Target, a DUF3297 family protein from a Pseudomonadota bacterium: MTDAPPDRLSVDPDSPFHDAKALERGVGVRFRGTEKNNVEEYCVSEGWVRLAVGNTLDRKGKQLTIKYSGPVEPYFKDA

Starting nanobody: QVQLVESGGGSVQAGGSLRLSCAASGTTLSRSVVGWFRQAPGKEREGVAALSSRAGVTYYADSVKGRFTVSLDNAKNTVYLQMNSLKPEDTALYYCAAAERLTLGWYLEENFDYWGQGTQVTVSA

Modelled complex:
């Protein structure tokens, strides 16, 4: 079995899907077959990514994202 | 207007230590992603270390793990790179960089918006 990133991963430290070990190794994401460099959260089993929207934070200090559905292929950048 | 100013570079013999500093204005580093990059002559610029205090994560390139430590002084709005056990292959121009946005590729060069002018580190055999 190859070493693979978690099914769901978020950069948000308040998320239950935050995983410092994975983030420190580095995770790349291909979405619909294309490398995306602005992904802030993904879920493979549910088939979506959350992409960054500008540099603006919301009223709670969270980074704004938009959710897009489709096939997600995360990979560790050190593999 | 964001400004990053590196200091602390210099010449040292192999096995020695240096501490680089990067003082920031126009942004708060504790809310930013901060990184150190280096470029040796004839080579592409490469990531060395990065820190996001907000997310509680650090990154180190394999070539520097165990030897380099990135840290942040919130009161001085200054990030440091402590470089121990220096080798001649660490010789490079070292850049401080910052980003306002945290993504999964947070430590990669393409995600950094602001850059310092660089400070030279030279390690003699």
């Amino acid at each position: 079995m190859t070493d693979a990133p978690p099914d769901r991963l978020s950069v948000d430290p308040d998320s239950p899907f935050h995983d410092a070990k994975a983030l420190e190794r580095g995770v790349g994401v291909r979405f619909r077959g294309t490398e995306k460099n602005n992904v802030e959260e993904y879920c493979v089993s549910e088939g979506w990514v959350r992409l960054a929207v500008g540099n603006t934070l919301d009223r709670k200090g969270k980074q704004l994202t938009i959710k897009y559905s489709g096939p997600v292929e995360p990979y560790f950048k050190d593999a | 207007q964001v400004q990053l100013v590196e200091s602390g570079g210099g010449s040292v013999q192999a096995g020695g230590s240096l501490r680089l500093s990067c003082a920031a204005s126009g942004t708060t580093l504790s809310r930013s992603v901060v990184g150190w990059f280096r470029q040796a002559p004839g080579k592409e610029r490469e990531g060395v270390a990065a820190l996001s205090s907000r997310a509680g994560v650090t990154y180190y390139a394999d070539s520097v793990k165990g030897r380099f430590t990135v840290s942040l002084d919130n009161a001085k709005n200054t990030v440091y790179l402590q470089m121990n056990s220096l080798k001649p292959e660490d010789t490079a121009l070292y850049y401080c960089a910052a980003a306002e946005r945290l993504t999964l590729g947070w430590y990669l060069e393409e995600n950094f918006d602001y850059w310092g002018q660089g400070t030279q580190v030279t390690v003699s055999a």

Residues are numbered sequentially along each chain, not by an antibody scheme. All structures and binding effects here were predicted, and none were measured.

The nanobody's CDR2 began against the target's H18 and the helix carrying A20, L23 and E24. In CDR3, R101 formed a salt bridge with target E40, while L104 lay against target L9, V11, V39 and Y42 and paired its backbone with V39.

The first mutant, E100S with G105S, was predicted to engage the target more strongly than the starting design. Like the glutamate, S100 only grazed target N55 and Q63. S105 came within reach of target K36 and N37, and binder T103 gained a hydrogen bond to the N37 backbone. Small polar residues may have helped the loop settle. Both replacements were kept.

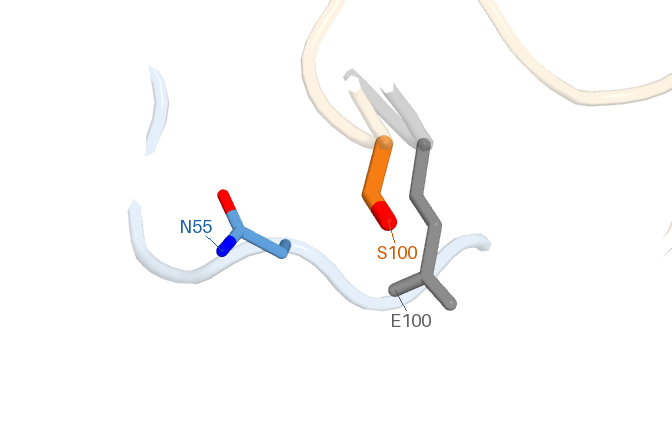
E100S near target N55, with the old side chain gray, the new one orange and target residues blue. In every panel, a dashed line is a polar contact in that particular model; the text follows the consensus of the predictions, so the two can differ.

For V57I with L102I, predicted binding stayed about level. I57 covered target A20, L23 and E24 as valine had, and I102 kept leucine's contact with target V11 and backbone hydrogen bond to Q63. These similar hydrophobic side chains seemed interchangeable, and neither was adopted here.

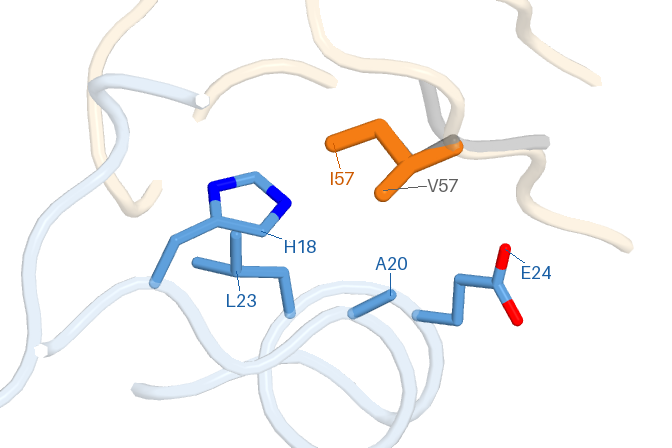
V57I beside target H18, A20, L23 and E24.

Modelled binding after A99N, S100L and S105G was weaker. Position 99 had no lasting contact either way, L100 merely brushed the target, and G105 lost serine's light contacts. Binder T58 also lost its hydrogen bond to target E24, and R101 its packing against target A52, suggesting that the loops had shifted.

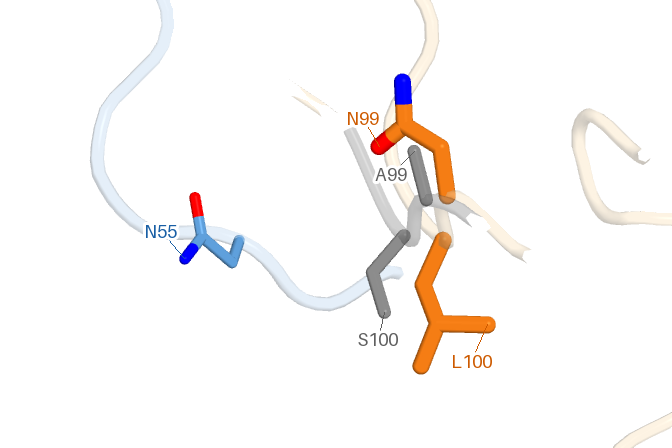
S100L and A99N, with target N55.

The mutant combining S32L, V57I and E110L probably bound more strongly, by the prediction, and became the best design so far. Position 32 stayed off the target and I57 kept the same neighbors, but L110 rested against target N37, which glutamate had hardly reached. Binder R101 gained hydrogen bonds to the target backbone at T56 and L64, although T103 lost its bond to N37. No single replacement could be credited.

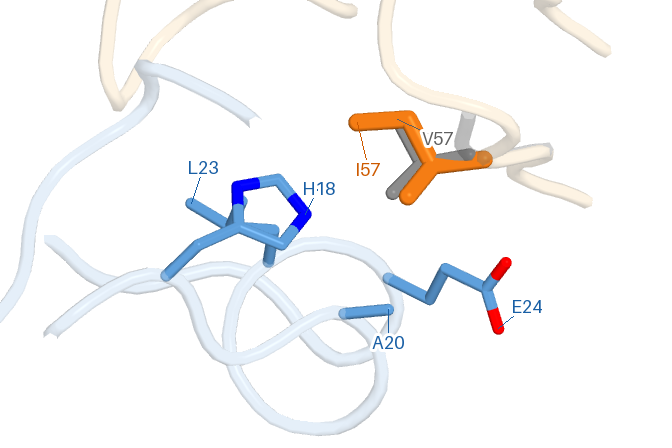
V57I with target H18, A20, L23 and E24.

S100G with R101E was expected to make the binder far less potent, and no reliable pose emerged. S100 had been hydrogen bonding to target N55. R101 had paired with target E40, lain along A52, G54, N55 and Q63, and bonded to the backbone at G54, T56 and L64. Glutamate cannot donate those bonds and would likely repel E40.

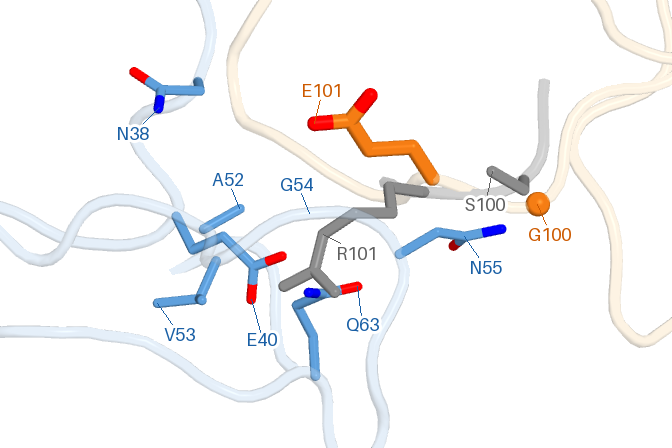
R101E and S100G, with target N38, E40, A52, G54, N55 and Q63.

The T103I and L104T mutant engaged the target much less strongly in the model, with its placement left uncertain. T103 had sat against the target's polar N38 and E40, and L104 against its hydrophobic patch around V11. Putting a greasy residue on the polar surface and a short polar one on the greasy surface plausibly mismatched both.

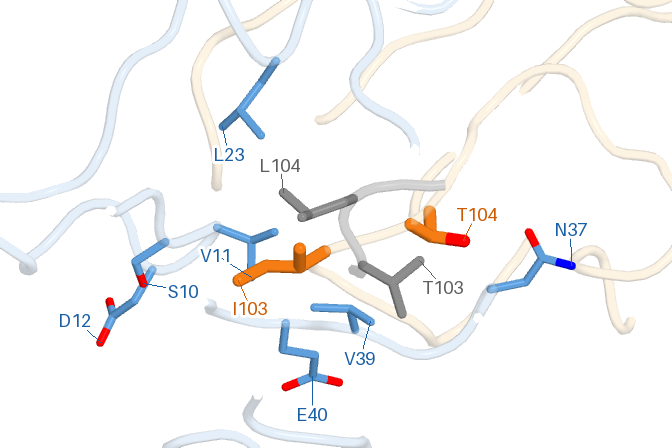
L104T and T103I laid onto the earlier pose, near target V11, L23, N37, V39 and E40.

With R54K and W106Y, predicted binding went up. K54 gave up arginine's hydrogen bond to target Q63 and only skimmed P13 and G61. Y106 kept tryptophan's bond to the target L23 backbone and also packed against that residue, while binder Y59 settled onto target R25 and G26. The smaller ring may have fitted the helix more closely. Both were carried forward, even though binder D62 now sat near the target's like-charged D78.

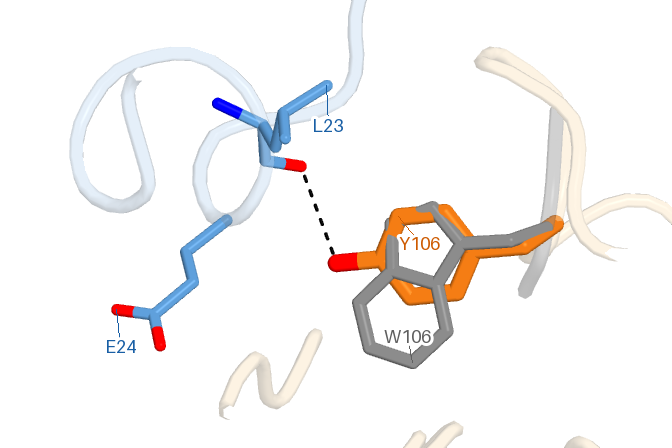
W106Y beside target L23 and E24.

Computed binding after Y59Q, R101G and Y107H was far weaker, with no dependable pose. Glycine removed the arginine side chain that had reached target E40. Y59 had covered target R25 and G26, and Y107 had contacted G26, V27 and K77, so the loss could not be pinned on one position.

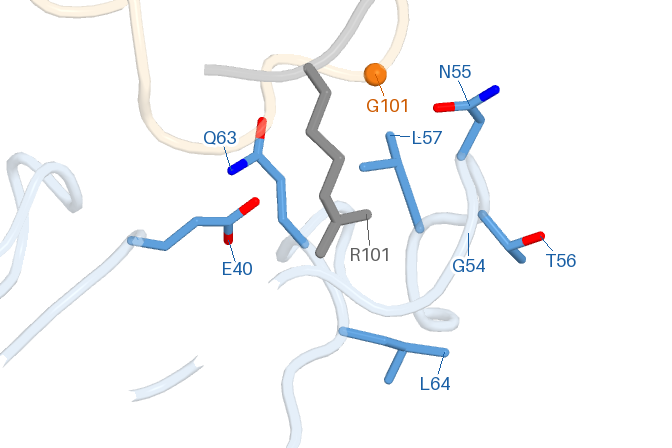
R101G laid onto the earlier pose, near target E40, G54, N55, T56, Q63 and L64.

The T58H and N111S mutant was predicted to bind about as strongly as the best design so far, and was not kept. H58 preserved the bond to target E24, understandably, since it came from the binder's backbone. S111 lost asparagine's bond to the target N37 backbone, perhaps offset by new contacts between binder Y59 and target K77.

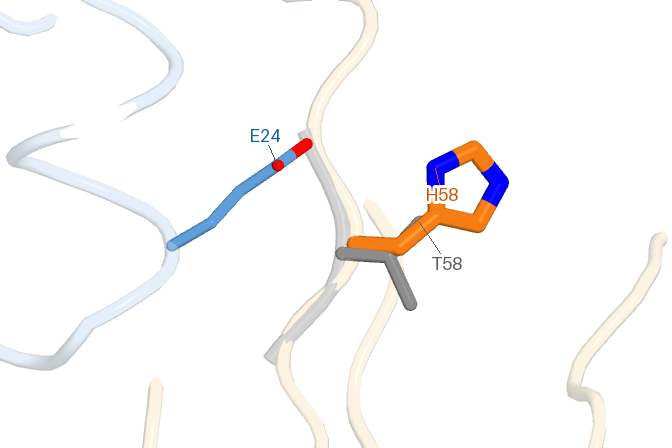
T58H beside target E24.

T58S, R101T and L102I together made the binder much less potent in the prediction, and its pose could not be trusted. Similar changes at 58 and 102 had been tolerated, which pointed to R101T. Threonine is uncharged and presumably too short to bridge target E40 and the backbone around G54.

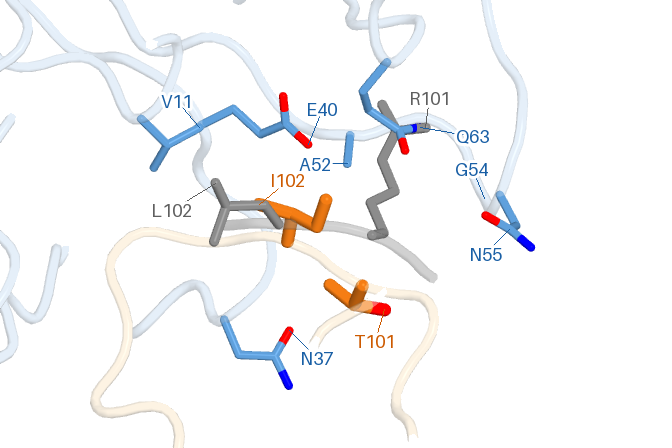
R101T and L102I, with target V11, E40, A52, G54, N55 and Q63.

The mutant carrying S100E, S105G and L108S was modelled as engaging the target less strongly. E100 added no contact, while G105 and S108 gave up their packing against target N37, as did the unchanged L110. Binder R101 and L102 lost hydrogen bonds to target T56 and Q63, consistent with a loosened CDR3.

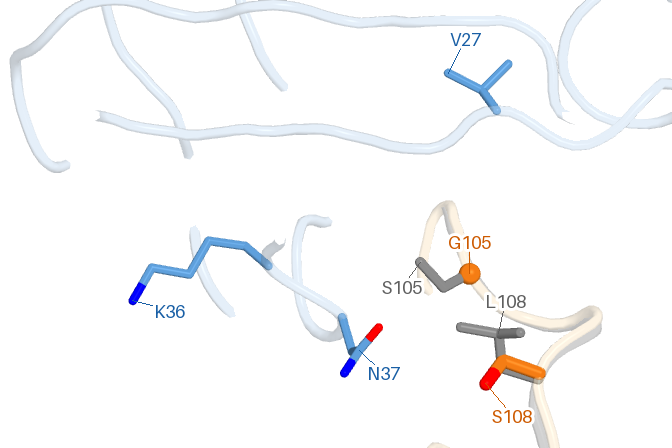
S105G and L108S, with target V27, K36 and N37.

For K54R, S100E and S105T, predicted binding fell sharply. Locally each looked useful: R54 regained its bond to target Q63, E100 packed against N55, and T105 bonded to the N37 backbone. However, binder R101 lost its bond to target T56, and Y106 and Y107 lost their packing against target L23 and V27. The new contacts may have come at the expense of the overall fit.

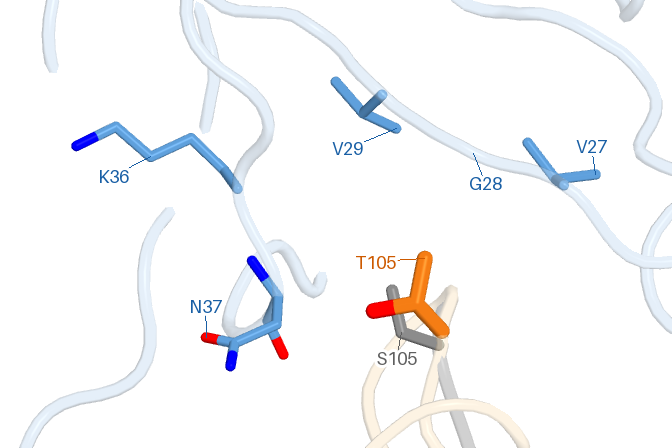
S105T among target V27, G28, V29, K36 and N37.

Predicted binding after L102I and S105V was far weaker, and the complex had no convincing pose. Since I102 had earlier preserved the contacts with target V11 and Q63, valine was the likelier cause. Like threonine, it branches close to the backbone and may have crowded the space beside target N37.

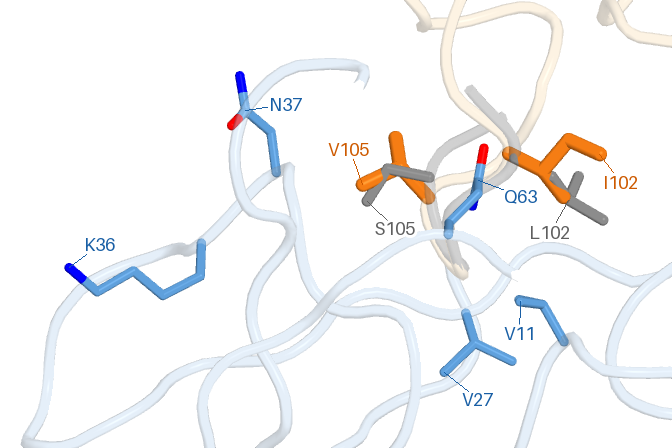
L102I and S105V, with target V11, V27, K36, N37 and Q63.

The L102I, S105G and L110E mutant probably bound about as well, going by the model, so the best design so far stood. I102 again kept its contacts, G105 only grazed target N37, and E110 exchanged leucine's packing on N37 for a hydrogen bond. Position 105 thus seemed to accept a smaller residue more readily than a branched one.

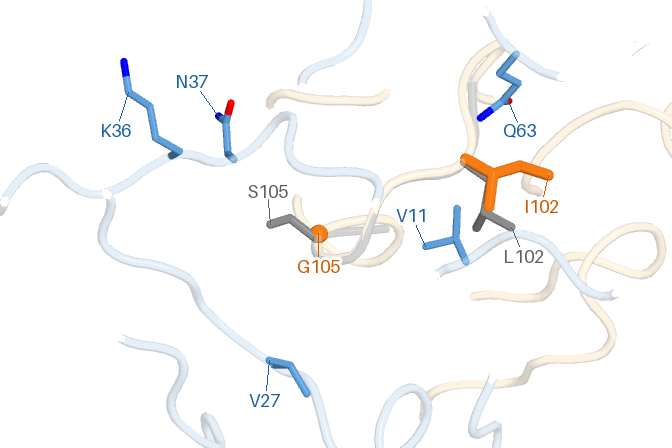
L102I and S105G, with target V11, V27, K36, N37 and Q63.

I57F with Y106F was expected to leave the binder far less potent. F57 retained target E24 but lost A20 and L23. F106, lacking tyrosine's hydroxyl, lost the bond to the L23 backbone and most contact with that residue. Binder R101 and L102 also lost hydrogen bonds, so a poor fit at the helix may have spread through CDR3.

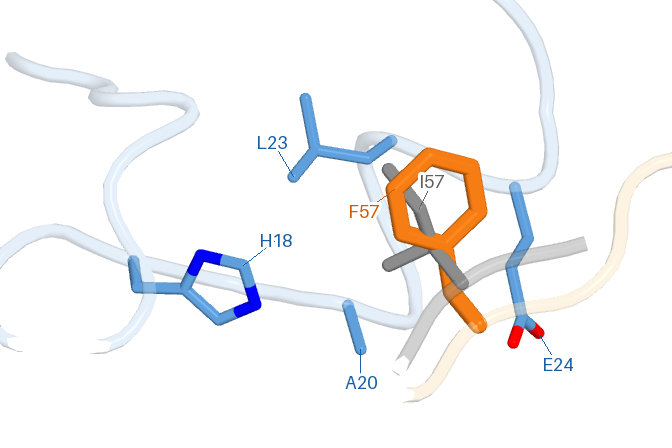
I57F beside target H18, A20, L23 and E24.

The A55I and L110N mutant engaged the target less strongly in the prediction. I55 reached target P13 but lost alanine's backbone bond to H18, possibly because its bulk displaced the loop. N110 hardly met target N37, and binder R101 lost its bond to target T56. A new salt bridge from binder K65 to target D78 evidently did not compensate.

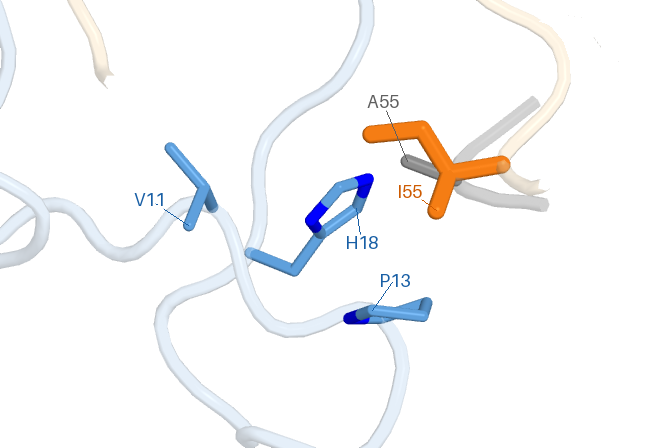
A55I near target V11, P13 and H18.

The best design overall carried S32L, R54K, V57I, E100S, G105S, W106Y and E110L. It was predicted to bind far better than the start, with a confidently modelled interface.

Final sequence: QVQLVESGGGSVQAGGSLRLSCAASGTTLSRLVVGWFRQAPGKEREGVAALSSKAGITYYADSVKGRFTVSLDNAKNTVYLQMNSLKPEDTALYYCAAASRLTLSYYLELNFDYWGQGTQVTVSA

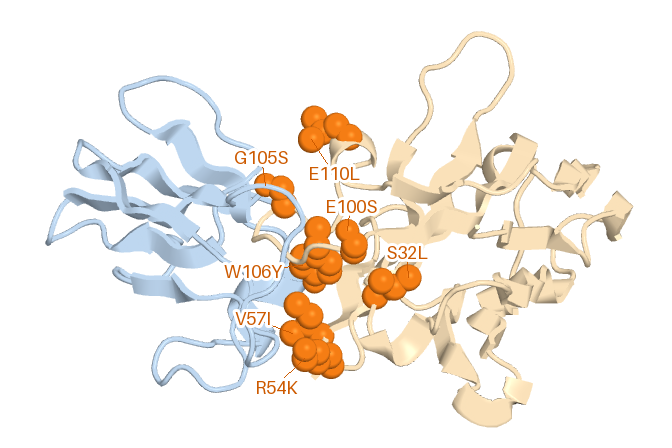
The final complex, with the target pale blue, the binder pale orange and the changed side chains as orange spheres.

Although replacements were always tested in groups, the predictions favored an interface built around arginine at binder position 101, reaching target E40 and nearby backbone, and leucine at 104 on the hydrophobic patch, with threonine at 103 between them. Against the target helix, they favored valine or isoleucine at 57 and a hydrogen-bonding aromatic at 106, with tyrosines retained at 59 and 107. They also favored alanine at 55, serine at 100, serine or perhaps glycine at 105, and leucine at 108. Position 102 accepted leucine or isoleucine, and 110 leucine or glutamate. The changes to avoid, on these predictions, were losing R101, reversing the polarity of 103 and 104, branching at 105, adding bulk at 55 or 57, and removing the hydrogen bond donor at 106.